The target is a bacterial serine/threonine protein kinase, or possibly one domain of it: MTPPPLQPCPGCGGRFPDSDAPTHAYIGASPGCWAVYCEVLGREYGQQRNPRWHRHTVDAYAASHPGVESRRSIQSVAGHLIALHLLIDRGLEPSFVIKAIGAAVRSAPAFHWLEPPSFAGAMNILDIAATTTTDQHERAVYAWAESVWRVWQPHHATVRAWAEALQK

The starting design is an 88-residue minibinder: MKLKKNENRKEFIDEEDAEIALEVLKAMTPDKEFYEDVKKKFLKFIKKYIKVPTSEITYEELDEAAEEMAKGNYYPQDEIFDVLNWLV

Modelled complex:
Amino acid sequence: MTPPPLQPCPGCGGRFPDSDAPTHAYIGASPGCWAVYCEVLGREYGQQRNPRWHRHTVDAYAASHPGVESRRSIQSVAGHLIALHLLIDRGLEPSFVIKAIGAAVRSAPAFHWLEPPSFAGAMNILDIAATTTTDQHERAVYAWAESVWRVWQPHHATVRAWAEALQK
Amino acid sequence: MKLKKNENRKEFIDEEDAEIALEVLKAMTPDKEFYEDVKKKFLKFIKKYIKVPTSEITYEELDEAAEEMAKGNYYPQDEIFDVLNWLV
């Protein structure tokens, strides 16, 4: 009868019904948040046939759910932040960004943990899920990715340096 | 104890969804050589799990498969995981 109370996601801070459902082992999302993200992914994979903004969706989500410090989360966060820098600051096409991320993984640079910012000032997956047209979805994803990158501003110089090192 | 997958998915891996998943993985690999390696590992995953109920495929098993695909393929493991999780 009464719906479960909304709880903040430990990553993005979005509010979702409390749930005992499983969530990702190292992407630091609540089960409710993760379930909505999986629905958005299904829309993008199936209905929208892997749209060009799919890169932004993936990077925005992972960068707003850094989880707890670990070797795996350090690598994940660094890779996705480099991708956001390349997409947003450098305006690079997703196909080139994908190649650059592959190079980052192979070179295994000494990435380190970046203290996550508050995501209270950023959009989250609920803003994407709420869209009803492809044009709305695309615009929302770009705005979301920008908002996530913006709250990471204290670390932009570090991420830029990492990205520049990969160009050698 | 392994974390179990959400049970609101199809009972078994759908072959049409597997084709979509492979197309998504292809889009992650602009280099044809790297795509062929990822494709080989993905088809091995499908062969192993096509007759396994999706409710029995754990997040640990998906992460292991994503790690295998990511090694030497220049991709973040987590986005390959996202594709596999959607599929199952």

The site is mostly helical, with target residues W34, L41 and Y45 offering surfaces for packing and R55, R72 and H80 offering polar partners. A target loop adds T23, H24 and Y26. The binder meets this site mainly through its fifth helix. All structures and binding outcomes here come from computation rather than experiment.

What does V24W/G72E/Y74Q do to the starting design? The binder's V24, in helix 2, rests against target Y45 and N50, while its loop residue G72 has no steady partner. Its Y74, in helix 5, touches target G102 and R106 and shares a backbone hydrogen bond with G102.

Predicted affinity falls sharply, and the variant cannot be placed reliably on the target. Crowding at position 24 or loss of the ring at 74 could be responsible, but the effects cannot be separated.

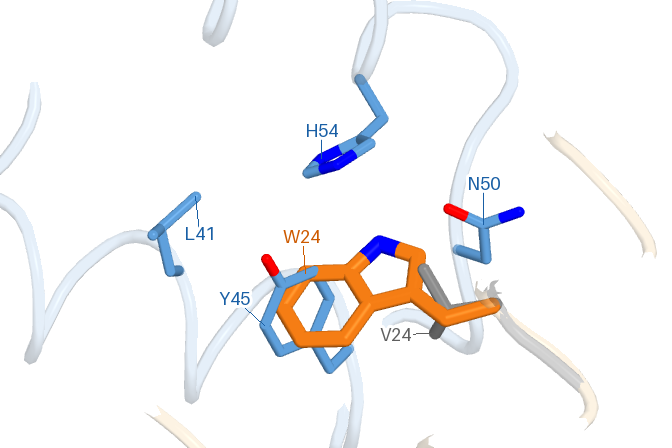
V24W is overlaid on the earlier pose near target L41, Y45, N50 and H54, with the old side chain gray, the new one orange and target residues blue. Only one of the repeated predictions is pictured each time, with dashes for its possible hydrogen bonds; only those that persist from model to model count as bonds in the text.

How does the starting design respond to V83A, at a helix 5 valine that leans on target Y45?

The modelled interaction gets much weaker, with no dependable binding arrangement. Alanine is probably too short to cover the tyrosine ring.

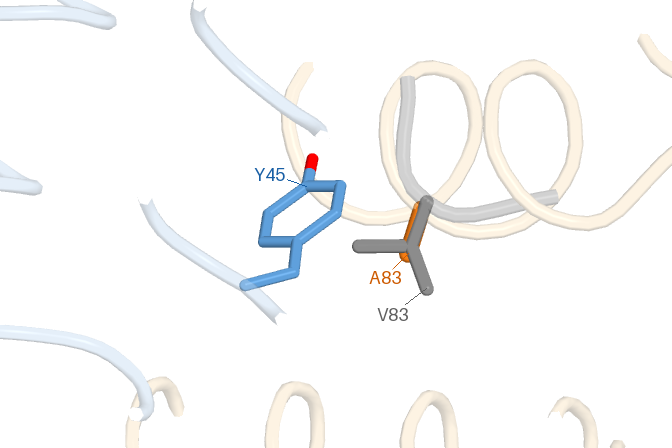
V83A is overlaid on the earlier pose beside target Y45.

What follows from F81H, where the binder's phenylalanine in helix 5 lies against target H24 and W34?

This variant comes out far behind the start in the prediction, and its placement is uncertain. Histidine keeps a ring but is smaller and more polar, which likely suits this aromatic patch poorly.

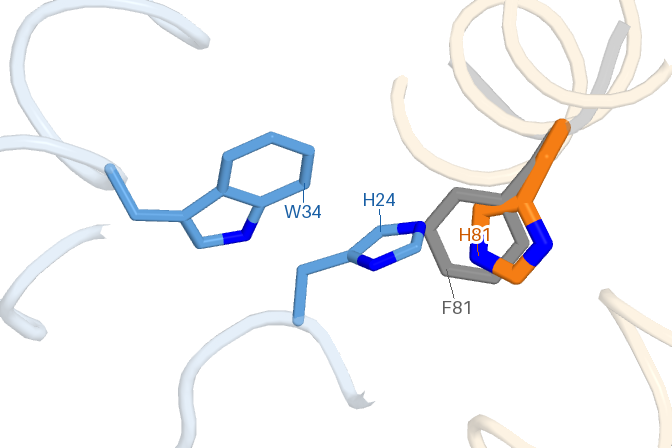
F81H is shown on the earlier pose with target H24 and W34.

The binder's P76, early in helix 5, touches target I101. What happens with P76V?

The variant is expected to be a weaker binder than the start. It docks differently, with V76 against target Y45. Proline's rigid ring may help set the local shape that positions the helix.

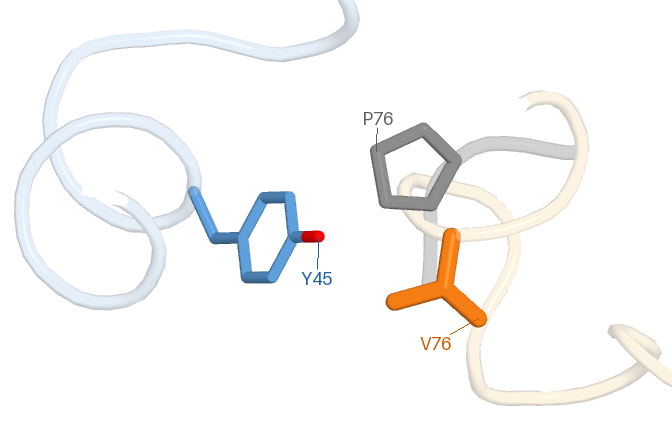
P76V appears beside target Y45, with the old binder laid onto the new pose.

How does E15K turn out, reversing a charge in binder helix 2 at a position with no steady target contact?

Predicted affinity drops steeply, and no convincing complex emerges. The contacts do not explain this result, and the start remains the best design so far.

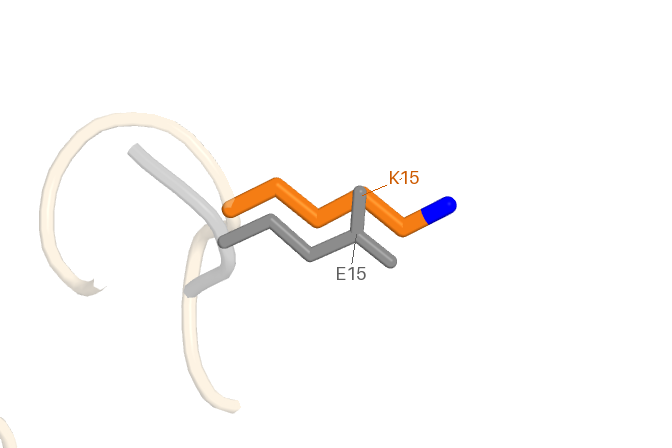
E15K is shown with no target residue near enough to draw.

What is the effect of W86Y, at a helix 5 tryptophan lying over target G42 and Y45?

The modelled interaction gets stronger, making this the best design so far. Y86 keeps the same partners, and binder E79 gains contact with target H80. The smaller aromatic ring may let the helix settle more comfortably.

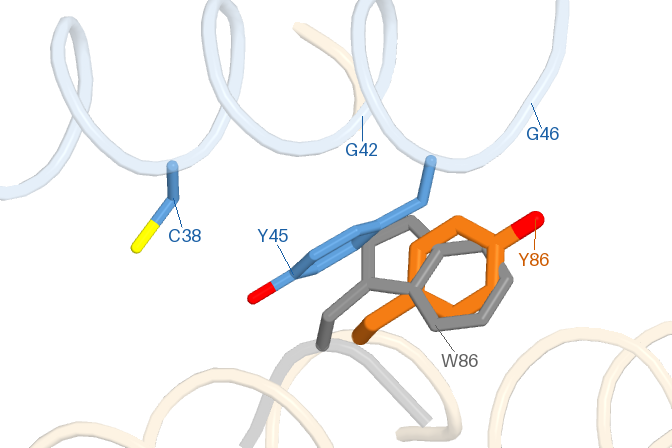
W86Y is shown among target C38, G42, Y45 and G46.

With Y86 carried forward, how does V24M/P76E/E79D fare? Binder V24 touches target Y45 and N50, and binder P76 touches target I101. Binder E79, in helix 5, forms a salt bridge with target R55 and lies against V58 and H80, near the like charge of target D59.

It falls far behind in the prediction and has no reliable placement. A new charge beside isoleucine or a shorter reach toward arginine could hurt, though no substitution can be singled out.

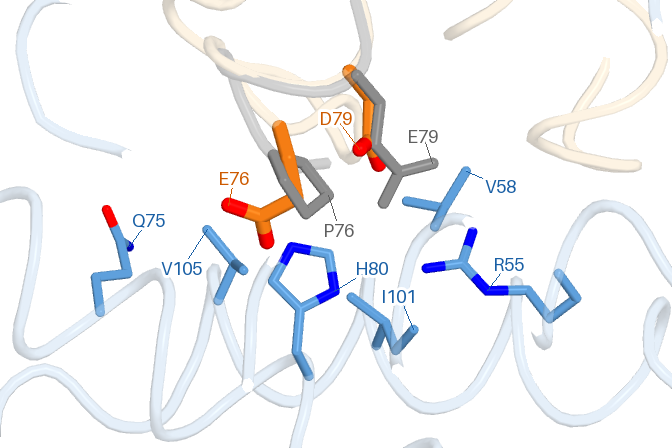
E79D and P76E are overlaid on the earlier pose near target R55, V58, H80 and I101.

What about V83T, which adds polarity to the binder side chain resting on target Y45?

The variant is expected to be a much weaker binder, and how it would dock is unclear. Threonine has nearly valine's shape, so this result and V83A together suggest that the position needs both bulk and a nonpolar surface.

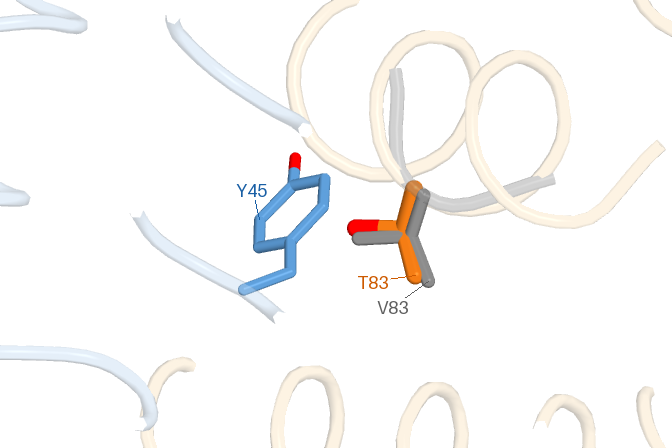
V83T is shown on the earlier pose next to target Y45.

How does E79S play out, given that the binder's glutamate pairs with target R55 and touches V58 and H80, yet sits near the target's acidic D59?

Predicted affinity falls a long way, with no well-defined complex. The salt bridge and the long side chain's packing probably outweigh any repulsion from D59.

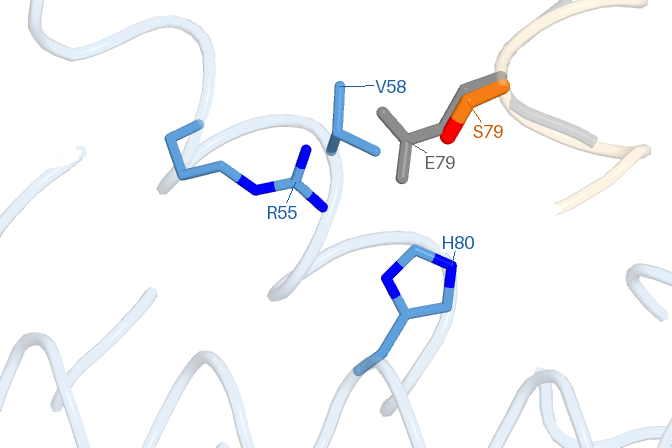
E79S is overlaid on the earlier pose with target R55, V58 and H80.

What does Y86L do where the binder's tyrosine covers target G42 and Y45?

The modelled interaction gets far weaker, and the binder finds no trustworthy position. Both tryptophan and tyrosine dock here, suggesting that a flat aromatic face fits over the glycine better than branched leucine does.

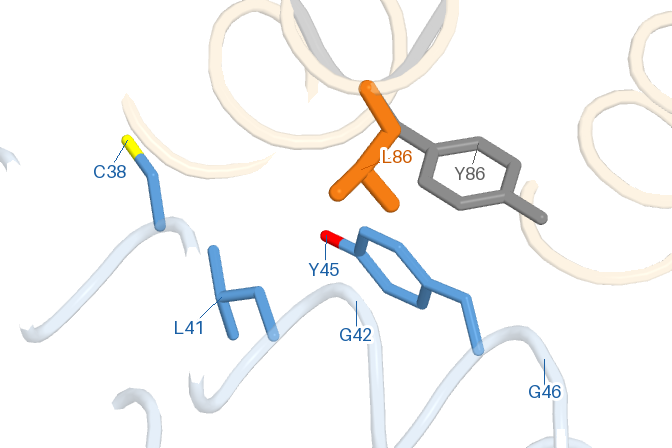
Y86L is shown on the earlier pose near target L41, G42 and Y45.

The binder's K5, in helix 1, has no consistent partner on the target. What does K5N bring?

The variant comes out far behind in the prediction, with no settled way of docking. No lost contact accounts for this, so any effect through charge or the binder's own fold remains a guess.

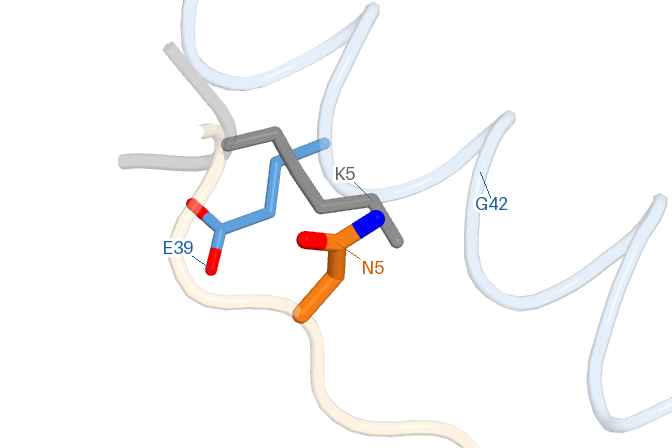
K5N is overlaid on the earlier pose near target E39 and G42.

Binder D82, in helix 5, hydrogen-bonds to target Y37 and touches L41. What comes of D82N?

Predicted affinity rises, and N82 joins Y86 in the best design so far. The binder shifts while keeping these same contacts. A neutral amide probably costs less to bury beside leucine than a charged carboxylate does.

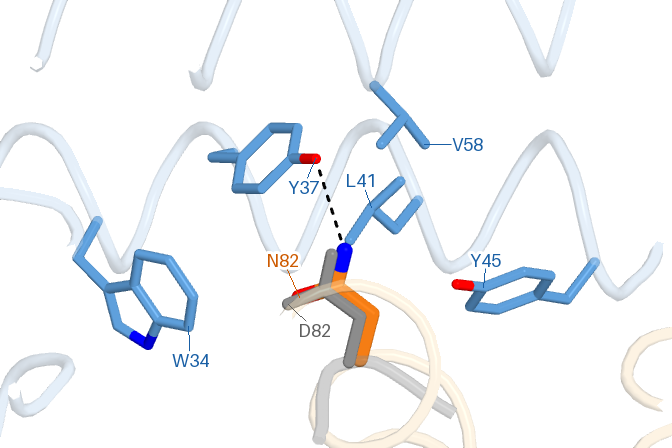
D82N is shown among target W34, Y37, L41, Y45 and V58.

How does this design respond to Y59R? The binder's tyrosine, in helix 4, lies against target P22, T23 and W34 and hydrogen-bonds to W34.

The variant is expected to be a far weaker binder. R59 hydrogen-bonds to the backbone of target T23 and touches A25. Elsewhere, binder E67 gains a salt bridge with target R72, while binder V83 leaves target Y45. The new polar links apparently cannot replace the packing lost against W34 and Y45.

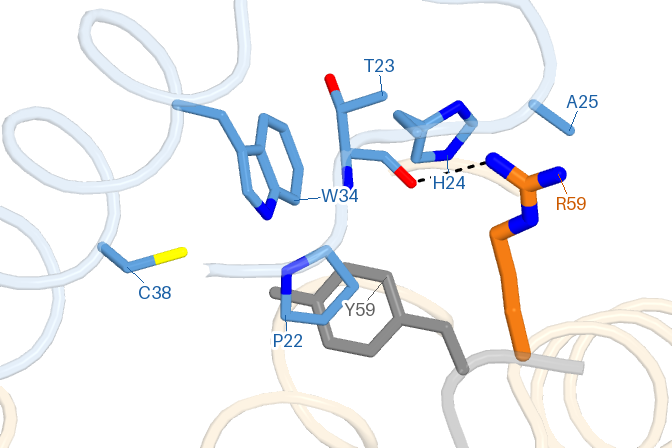
Y59R is shown with target P22, T23, A25 and W34.

What happens with N85W, at a binder asparagine in helix 5 that only grazes target W34 and C38?

The modelled interaction gets much weaker. W85 rests against target C38, but binder Y59 loses both its hydrogen bond and its packing with target W34, bonding to the T23 backbone instead. Binder E79 also moves away from target D59. The bulky ring probably disturbs a neighboring contact worth more than the one it adds.

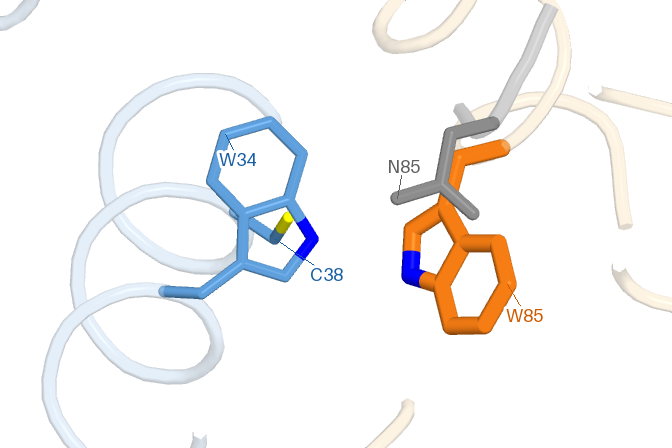
N85W is shown beside target W34 and C38.

What is the result of I50K, at a position in binder helix 3 that makes no regular contact with the target?

Predicted affinity stays about level, and the substitution is not carried forward. K50 finds no lasting partner either, which fits a position outside the interface.

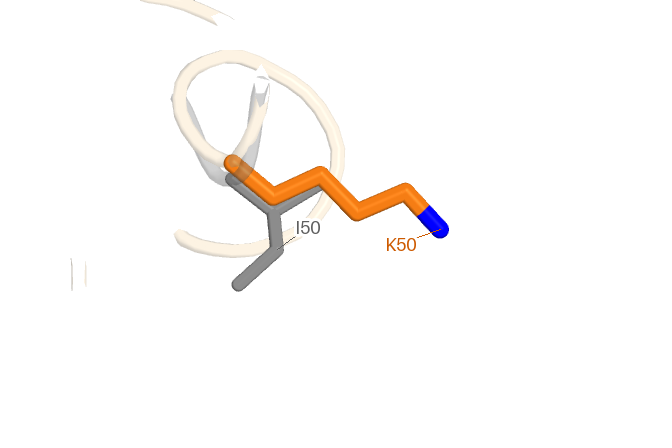
I50K is shown with no target residue close enough to appear.

The binder's Y75, in helix 5, makes only glancing contact with target R55. How does Y75G fare?

It comes out far behind in the prediction. G75 has no steady partner, and binder D78 loses its backbone hydrogen bond to target Y26, although binder A27, Y59 and E67 gain contacts with target N50, H24 and R72, respectively. Glycine's flexibility may loosen the start of the helix, and the missing ring may leave a gap.

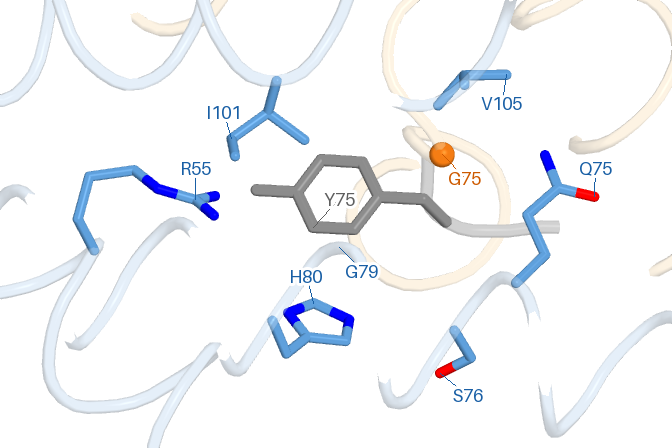
Y75G is shown near target R55, G79, H80, I101 and V105.

What does T29S/D37E/Q77Y do? The binder's loop residue T29 brushes target I98, its helix 3 residue D37 has no regular partner, and its helix 5 residue Q77 just reaches target Y26.

The modelled interaction gets stronger, and all three substitutions enter the best design so far. Y77 now lies against target Y26, while S29 and E37 engage the target no more than their predecessors do. Binder F34 gains contact with target R106, and binder N73 and Y75 hydrogen-bond to the target's V105 backbone and D59, respectively. Binder D78 gives up its backbone bond to target Y26 and its contact with I27, and binder E79 no longer sits close to target D59. Packing between the two tyrosines is a plausible cause of the gain, but the credit cannot be assigned to one substitution.

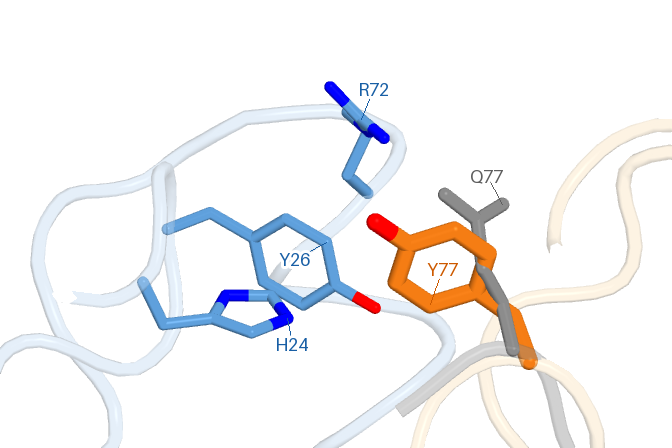
Q77Y is shown with target H24, Y26 and R72.

What follows from Y77Q/N82D/Y86W, which restores three starting residues in helix 5? Binder Y77 rests on target Y26, binder N82 hydrogen-bonds to target Y37 and touches Y37 and L41, and binder Y86 covers target G42 and Y45.

Predicted affinity falls sharply, and the binder shifts. Q77 only skims target Y26 and R72, D82 keeps just L41, and W86 keeps just Y45. Binder D78 regains its backbone bond to target Y26, but binder N73, Y74 and Y75 lose contacts with target V105, R72 and A83, respectively. Y77, N82 and Y86 appear to help seat the helix as a group, in a way that S29 and E37 cannot make up for.

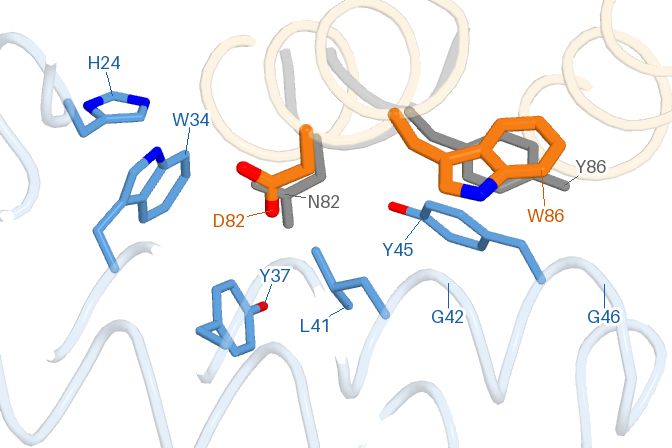
N82D and Y86W are shown among target Y37, L41, G42 and Y45.

The best design overall carries T29S/D37E/Q77Y/D82N/W86Y and is expected to be a far stronger binder than the start, with a confidently predicted interface: MKLKKNENRKEFIDEEDAEIALEVLKAMSPDKEFYEEVKKKFLKFIKKYIKVPTSEITYEELDEAAEEMAKGNYYPYDEIFNVLNYLV

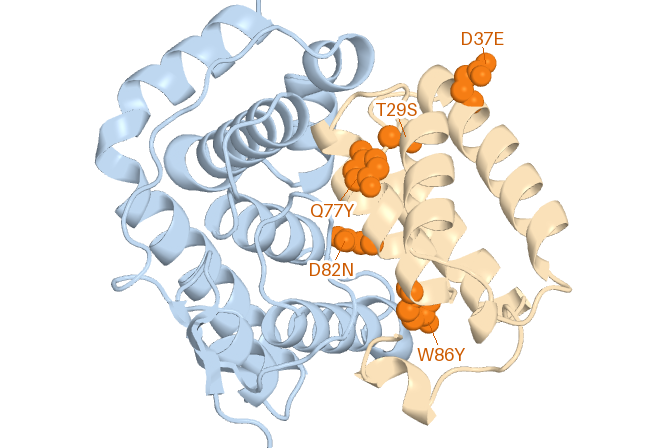
The whole final complex is shown with the target pale blue, the binder pale orange and the side chains that differ from the start as orange spheres.

For this target, the predictions favor an interface carried by binder helix 5, with aromatic rings spaced along it. They favor phenylalanine at 81 against target H24 and W34, and tyrosine at 86, ahead of tryptophan or leucine, over target G42 and Y45. Tyrosine also suits position 75, where in the final model it hydrogen-bonds to target R55 and D59 and nestles among G79, H80, A83, I101 and V105. Tyrosine at 77, against target Y26, looks useful, though it is never tested alone.

Between these rings, the predictions favor proline at 76, a glutamate at 79 that reaches target R55, a neutral asparagine at 82 beside target Y37 and L41, and a nonpolar valine at 83 on target Y45. From helix 4, binder Y59 supports the interface at target P22, T23 and W34. The predictions disfavor shrinking the side chains at 81 and 83 or making them polar, cutting back those at 75 and 79, putting arginine at 59, and adding tryptophan's bulk at 85. They also favor keeping binder K5 and E15, for reasons the contacts do not reveal.